Redesigning a minibinder against a bacterial ester cyclase

A loop tyrosine, offering both an aromatic ring and a hydroxyl, was the most distinctive residue of this site on a bacterial ester cyclase. The site also included exposed backbone groups and hydrophobic side chains from helices and loops. The binder was a 63-residue miniprotein. Every structure and every effect on binding described here was predicted by computer, and none was measured.

Target: MDTTEQTKRVARAFFDACNSHDLDRIMDFFHQDLVHHARLSDYPKDGVAFVYDLTLKAFPDLRWNIVEMVAEDDRVCTLIHYEGTHRGDYLGLVDTGKQVSFYSINIARVRDGRFIEHRGVLDELHLLAQIGALPEPFLAQMS

Starting binder: MKFKLIKPTPEAALEFLADYMGLSPEEIKLILEADNSFAESQREFVKKNYGSVDEFIEWLKKQ

Folding the sequences together gives this model.
Amino acid sequence: MDTTEQTKRVARAFFDACNSHDLDRIMDFFHQDLVHHARLSDYPKDGVAFVYDLTLKAFPDLRWNIVEMVAEDDRVCTLIHYEGTHRGDYLGLVDTGKQVSFYSINIARVRDGRFIEHRGVLDELHLLAQIGALPEPFLAQMS
Amino acid sequence: MKFKLIKPTPEAALEFLADYMGLSPEEIKLILEADNSFAESQREFVKKNYGSVDEFIEWLKKQ
Repeated sequence: MDTTEQTKRVARAFFDACNSHDLDRIMDFFHQDLVHHARLSDYPKDGVAFVYDLTLKAFPDLRWNIVEMVAEDDRVCTLIHYEGTHRGDYLGLVDTGKQVSFYSINIARVRDGRFIEHRGVLDELHLLAQIGALPEPFLAQMS
Repeated sequence: MKFKLIKPTPEAALEFLADYMGLSPEEIKLILEADNSFAESQREFVKKNYGSVDEFIEWLKKQ
């Protein structure tokens, strides 16, 4: 099996793990030496674990749907559509009961069947609007 | 030197959103200007730790 197909297979299995809502299974896809590149800082595997734990608790019915995937050798890029309901504490926003539907683009490098480098862009403005975290006049103009 | 954010407090949720989630300084300002309890708690945190919303936004722009 060529490296590109192996990389795609890892990514598909990872999102299956996300959709199981099993944090241990999700985190098995991250290499112990993982670097996640955020906007200002880099985060190790434990920082990524915090984000997934937070997400699973805040959106207990969340689904990760692969819209598109492109890969070359050990790198994979995914466009992910998220669907769910805001039911738990999300960084100080308490259960609103609101439906969410938003997207992310993620780029990762695979080594030994696990992600060793990860970065992404999340449509967080859309997510925050959906759960009511933005000013009302701004929200009225988004639709 | 790399900064490692392990667990942001609920009070520091906006710093986490700015960093991990990638919100721009302009988007953060919109969130802080909202008339809701989340924005209110984050404005109090920002005042305590940065002095003012404007100072926090300027800090973000320099990072």

In the starting model, that tyrosine, Y43, met D19 and Y20 from the binder's first helix. The second helix lay against target L125, L128 and L134, and the third reached target L93. This binder served as the first working design.

1. With K4P+L5I+P25F, the modelled interface deteriorated sharply. Binder loop residues K4 and L5 had only grazed the target around Y43 and G47, and P25, in the second helix, had brushed target R39. Such light contacts did not explain why the variant could no longer be placed reliably.

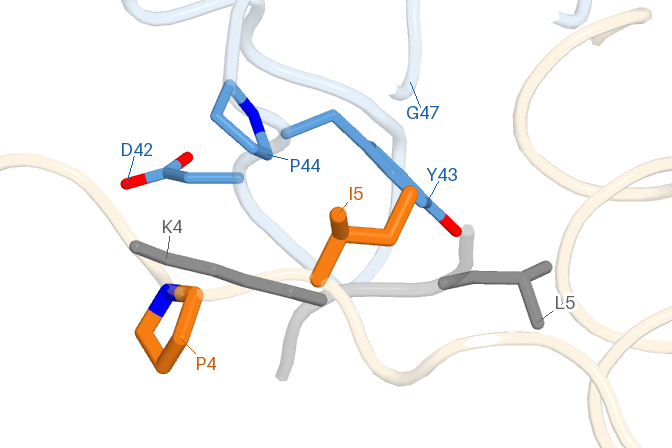
L5I and K4P laid onto the earlier pose near target D42, Y43, P44 and G47, with old side chains gray, new ones orange and target residues blue. The close-ups each come from a single predicted structure, whose polar contacts are dashed; some don't hold up in repeat predictions, and the text doesn't count them.

2. L5F+D19Y+E27R underperformed in silico. Binder D19 had hydrogen bonded to target S41 and Y43 and to the backbone of R39 through S41, while binder E27 had rested on target L125. No dependable pose emerged. A tyrosine was probably too bulky for the aspartate's polar niche, though the other changes may have contributed.

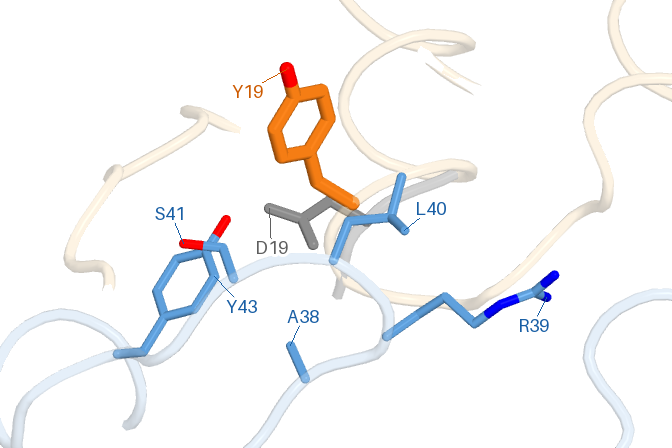
D19Y beside target R39, L40, S41 and Y43.

3. The variant D19L+L30G underperformed badly in silico, leaving its placement uncertain. Leucine could not supply the aspartate's side-chain hydrogen bonds. Glycine removed the side chain that had touched target F138 and may also have loosened the binder's second helix.

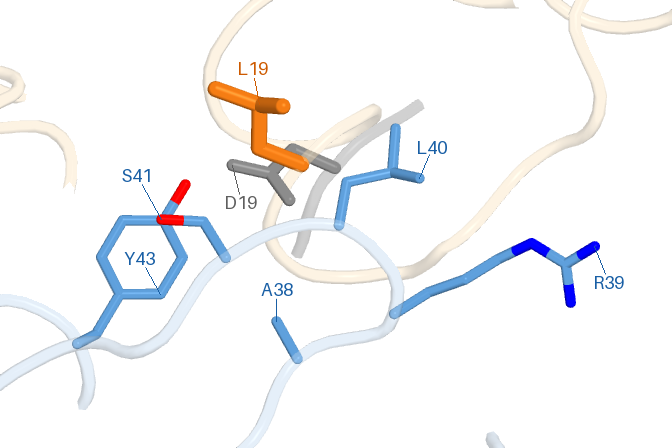
D19L with the target loop from A38 to S41 and Y43.

4. F16V+L17I made the modelled interface deteriorate severely. Both first-helix residues had leaned on target L91, and binder F16 also on target V51. The variant had no convincing pose, perhaps because these beta-branched side chains, although hydrophobic, filled the space differently and suited a helix less well.

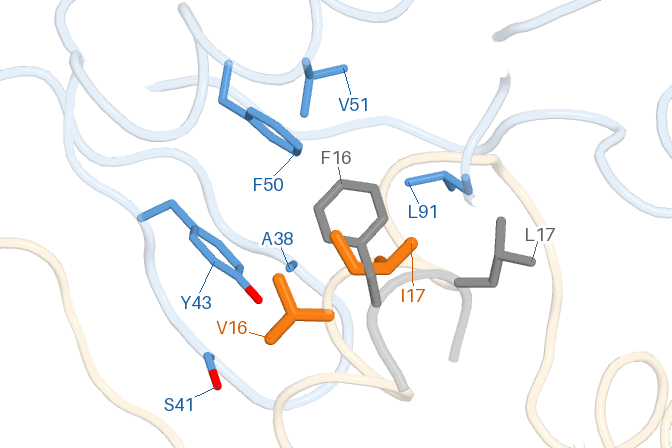
L17I and F16V superimposed on the earlier pose, near target Y43, F50, V51 and L91.

5. F16E+Y20Q underperformed by a wide margin in silico. Binder Y20 had lain against target H36, Y43 and V51, sharing V51 with binder F16. Replacing both rings with flexible polar groups presumably left this largely nonpolar patch poorly covered, and no settled arrangement was found.

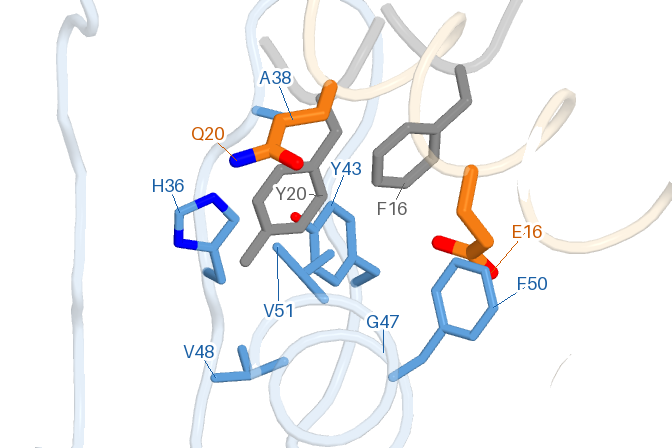
Y20Q and F16E among target H36, Y43, F50 and V51.

6. For F3Q+Y20D+I31F, the modelled interface deteriorated greatly, and the pose became unreliable. Binder F3 had only skimmed target D42, so the likelier causes were the loss of the ring at position 20 or crowding where I31, in the second helix, had fitted against target L128 and L134.

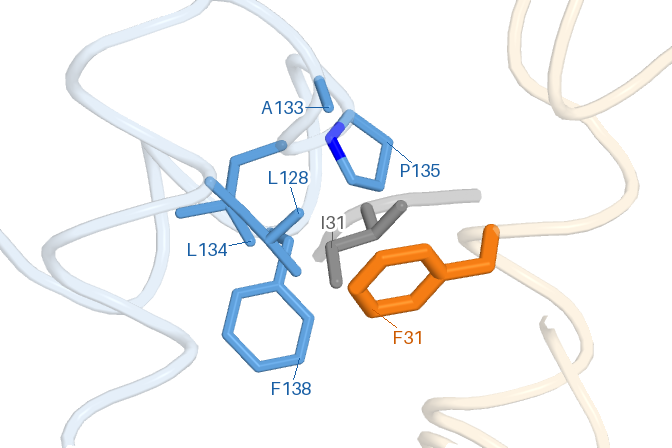
I31F near target L128, L134, P135 and F138.

7. F3Y+L5I+P8I outperformed the starting binder in silico and became the working design. The binder's N-terminal loop now engaged more of the target: Y3 settled against target M27 and A49, I5 met A49 and D53, and I8 kept the contact with F50, which binder K7 lost. Farther away, binder M21 gained target L122, and binder N36 hydrogen bonded to the backbone of target A133. Better seating of the loop plausibly helped, but no single change could be credited.

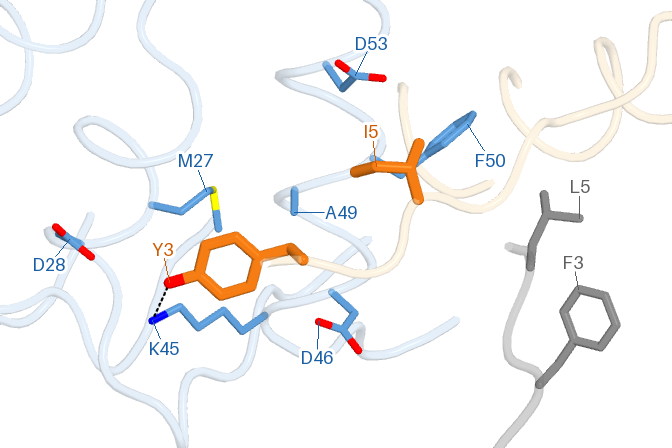
F3Y and L5I near target M27, A49 and D53, with the old binder laid onto the new pose.

8. With A13P+F38S, the variant underperformed the working design heavily in silico. Binder A13 had sat at the edge of target L91, and F38, in the third helix, had covered target L93. No trustworthy pose remained, which could reflect a proline disrupting the first helix, the loss of the ring, or both.

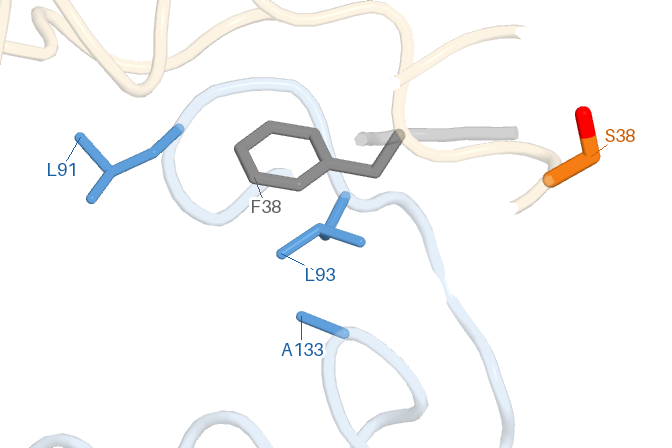
F38S laid onto the earlier pose beside target L91, L93 and A133.

9. The modelled interface deteriorated steeply with F16K+E27R. Binder F16 had nestled among target F50, V51 and L91, where burying a lysine's charge would probably be costly. The charge reversal beside target L125 could not be judged separately, and the variant lacked a credible pose.

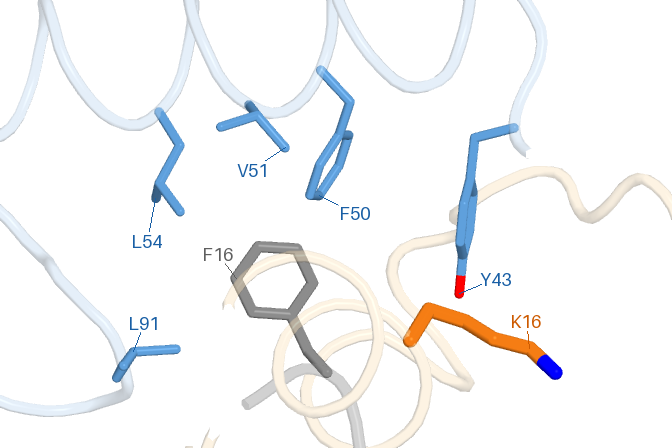
F16K among target Y43, F50, V51, L54 and L91.

10. A12V+M21Q improved the modelled interface, and both first-helix changes were carried forward. Binder M21 had simply rested against target L122 and E124, whereas Q21 hydrogen bonded to target Y90 and E124. An amide seemed well suited to this polar spot. Binder V12, like the alanine before it, made no persistent contact, although an indirect contribution remained possible. Binder I8 also picked up target L54.

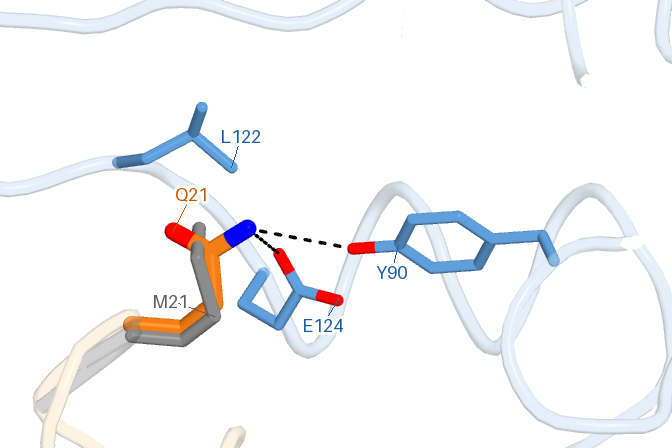
M21Q with target Y90, L122 and E124.

11. F16L+G22S underperformed markedly in silico. Binder L16 kept target L91 but exchanged V51 and L54 for F50, while S22, in the loop after the first helix, pressed against target R39. Binder Q21 lost its hydrogen bond to target E124. A smaller side chain at 16 or a less flexible turn may have shifted the helix, and new contacts from binder V12 and F38 did not compensate.

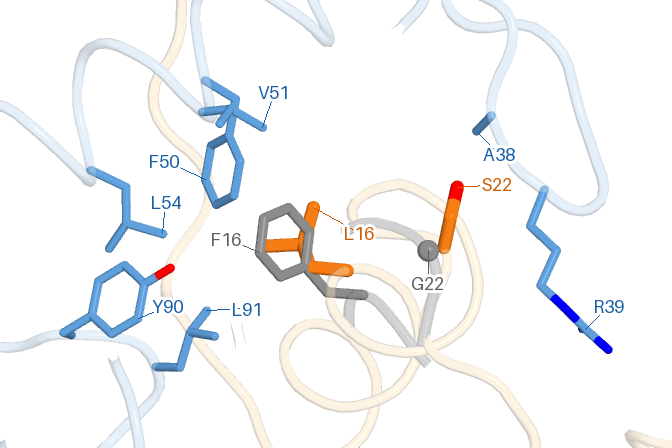
F16L and G22S near target R39, F50, V51, L54 and L91.

12. After L17K+D19I+E27V, the modelled interface deteriorated drastically, with no clear placement. Binder L17 had touched target L91, E124 and L128, a mostly hydrophobic setting for a lysine. Isoleucine could not reproduce the side-chain hydrogen bonds of binder D19, and valine shortened the reach toward target L125. Any of these could have mattered.

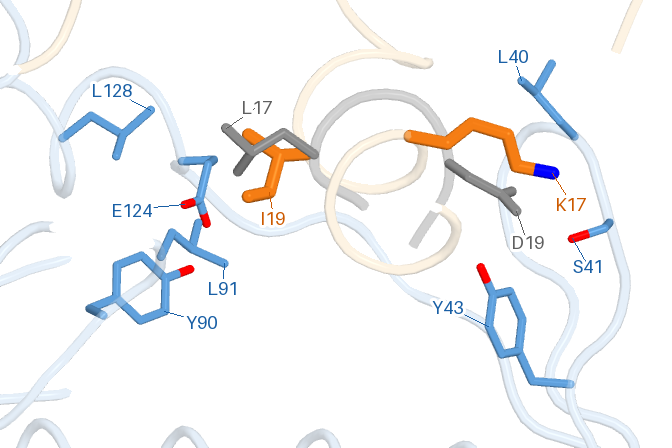
D19I and L17K overlaid on the earlier pose, with target S41, Y43, L91, E124 and L128.

13. A13T+A34S outperformed the working design in silico and replaced it. Local contacts offered little explanation: binder T13 lay on target L91 as alanine had, and S34, in a loop, still only grazed target A133 and L134. The gains appeared elsewhere, as binder E15 hydrogen bonded to target Y43, and binder V12 and F38 reached target F50 and L91, respectively. This suggested a subtle resettling of the binder.

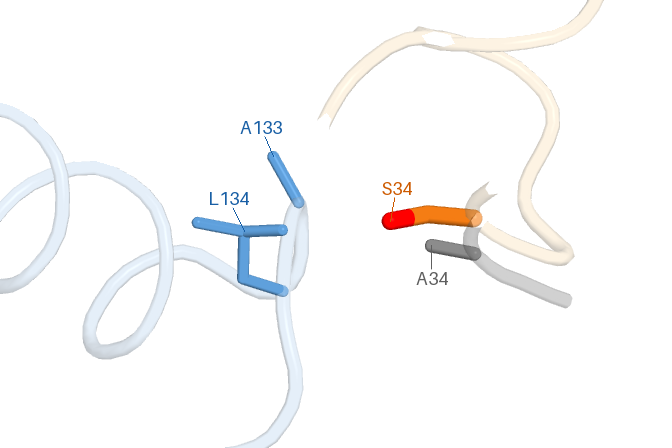
A34S beside target A133 and L134.

14. L17Y+S34A caused a large deterioration in the modelled interface. Binder Y17 retained the leucine's contacts with target L91 and E124 and added hydrogen bonds to Y90 and E124, while binder A34 met target L134. However, binder F16 lost target L54, and binder F38 lost target A133. The larger ring may have made its bonds at the expense of packing elsewhere, though the reversion at 34 was not isolated.

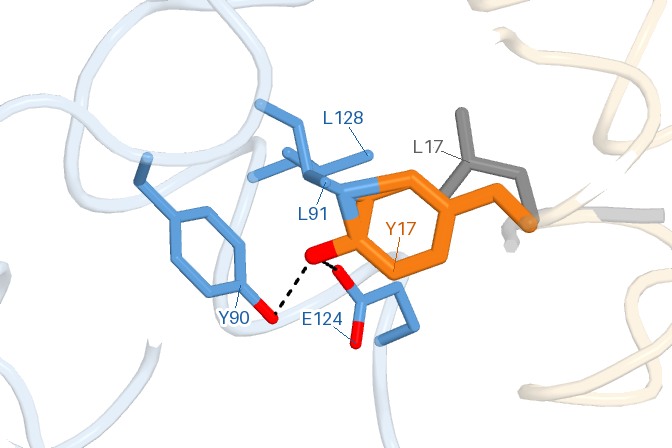
L17Y among target Y90, L91, E124 and L128.

15. E15T+F16L strongly underperformed in silico and gave no reliable pose. Threonine was probably too short to preserve the hydrogen bond from binder E15 to target Y43. Leucine again removed the ring that had spanned target V51, L54 and L91, hinting that hydrophobicity alone was insufficient there.

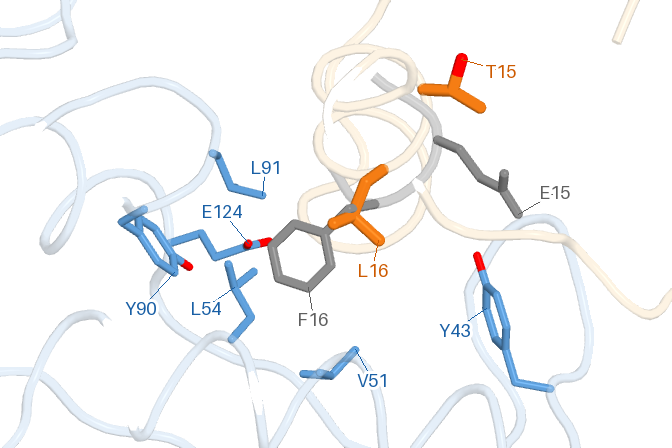
F16L and E15T near target Y43, V51, L54 and L91.

16. With D19L+E27I, the modelled interface deteriorated badly, and the binder's position was unresolved. Isoleucine might have suited target L125, which binder E27 had touched, but leucine offered no polar group to target S41, Y43 or the nearby backbone. Losing those bonds was a plausible cause, as in the other variants lacking D19.

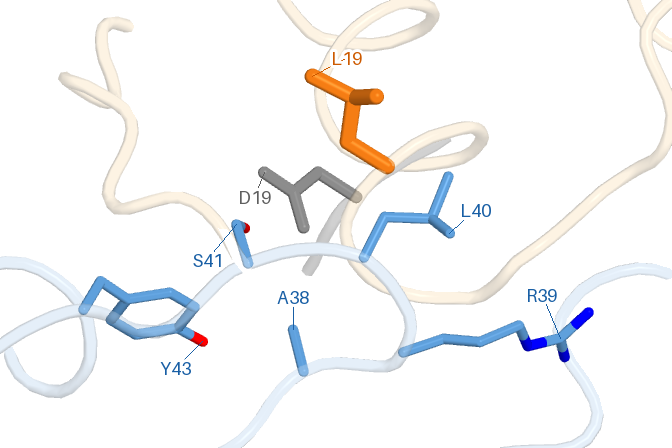
D19L beside target R39, L40, S41 and Y43.

17. T13S+Q21M+E27R underperformed severely in silico, without a dependable pose. The changes removed a methyl group near target L91, took away the amide that bonded to target E124, and reversed a charge beside target L125. Because earlier working designs had tolerated M21, and every variant with E27R had lost ground, the arginine was a reasonable but unproven suspect.

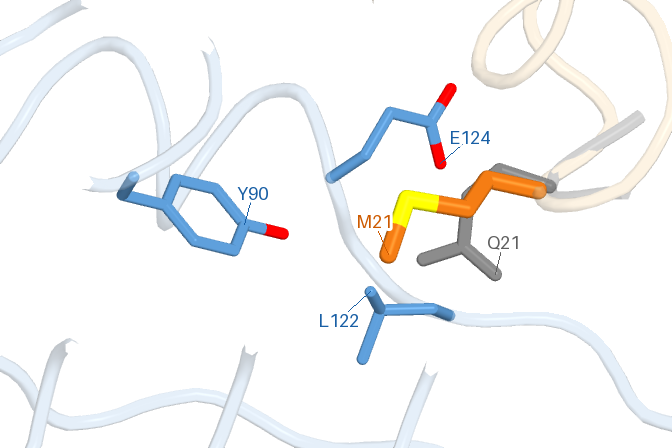
Q21M with target Y90, L122 and E124.

The best design was variant 13, which carried F3Y+L5I+P8I+A12V+A13T+M21Q+A34S. It far outperformed the starting binder in silico, and its interface was predicted with confidence.

Final binder: MKYKIIKITPEVTLEFLADYQGLSPEEIKLILESDNSFAESQREFVKKNYGSVDEFIEWLKKQ

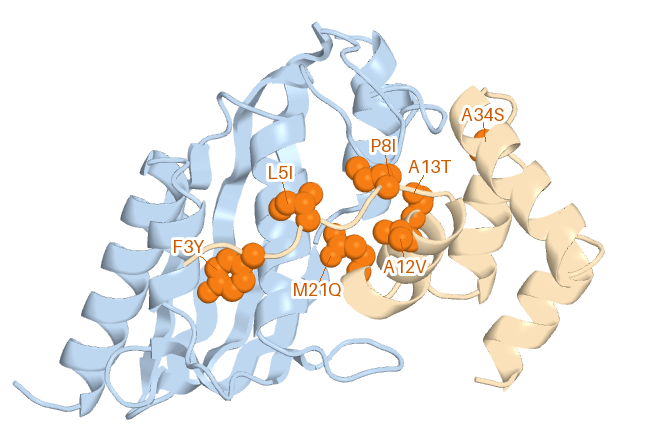
The whole final complex, with the target pale blue, the binder pale orange and side chains that differ from the start as orange spheres.

The predictions favored an interface centered on the binder's first helix: an aspartate at 19 to hydrogen bond with the target loop from R39 to Y43, a phenylalanine at 16 across target V51, L54 and L91, a leucine at 17 against target L91, and a tyrosine at 20 against target H36, Y43 and V51. Polar partners flanked this core, with binder E15 facing target Y43 and binder Q21 facing target E124. Farther out, the favored design placed aromatic or branched hydrophobic side chains at binder 3, 5 and 8 along the target helix from K45 to L54, and kept binder I31 and F38 against the target's leucines.

The predictions disfavored variants with hydrophobic or aromatic replacements for binder D19, nonaromatic residues at 16 or 20, substitutes for L17 or E27, or a new proline or glycine within a helix. Since changes always came in groups, these preferences remained inferences, best supported at positions 16 and 19, where chemically varied replacements repeatedly accompanied poorer predicted binding.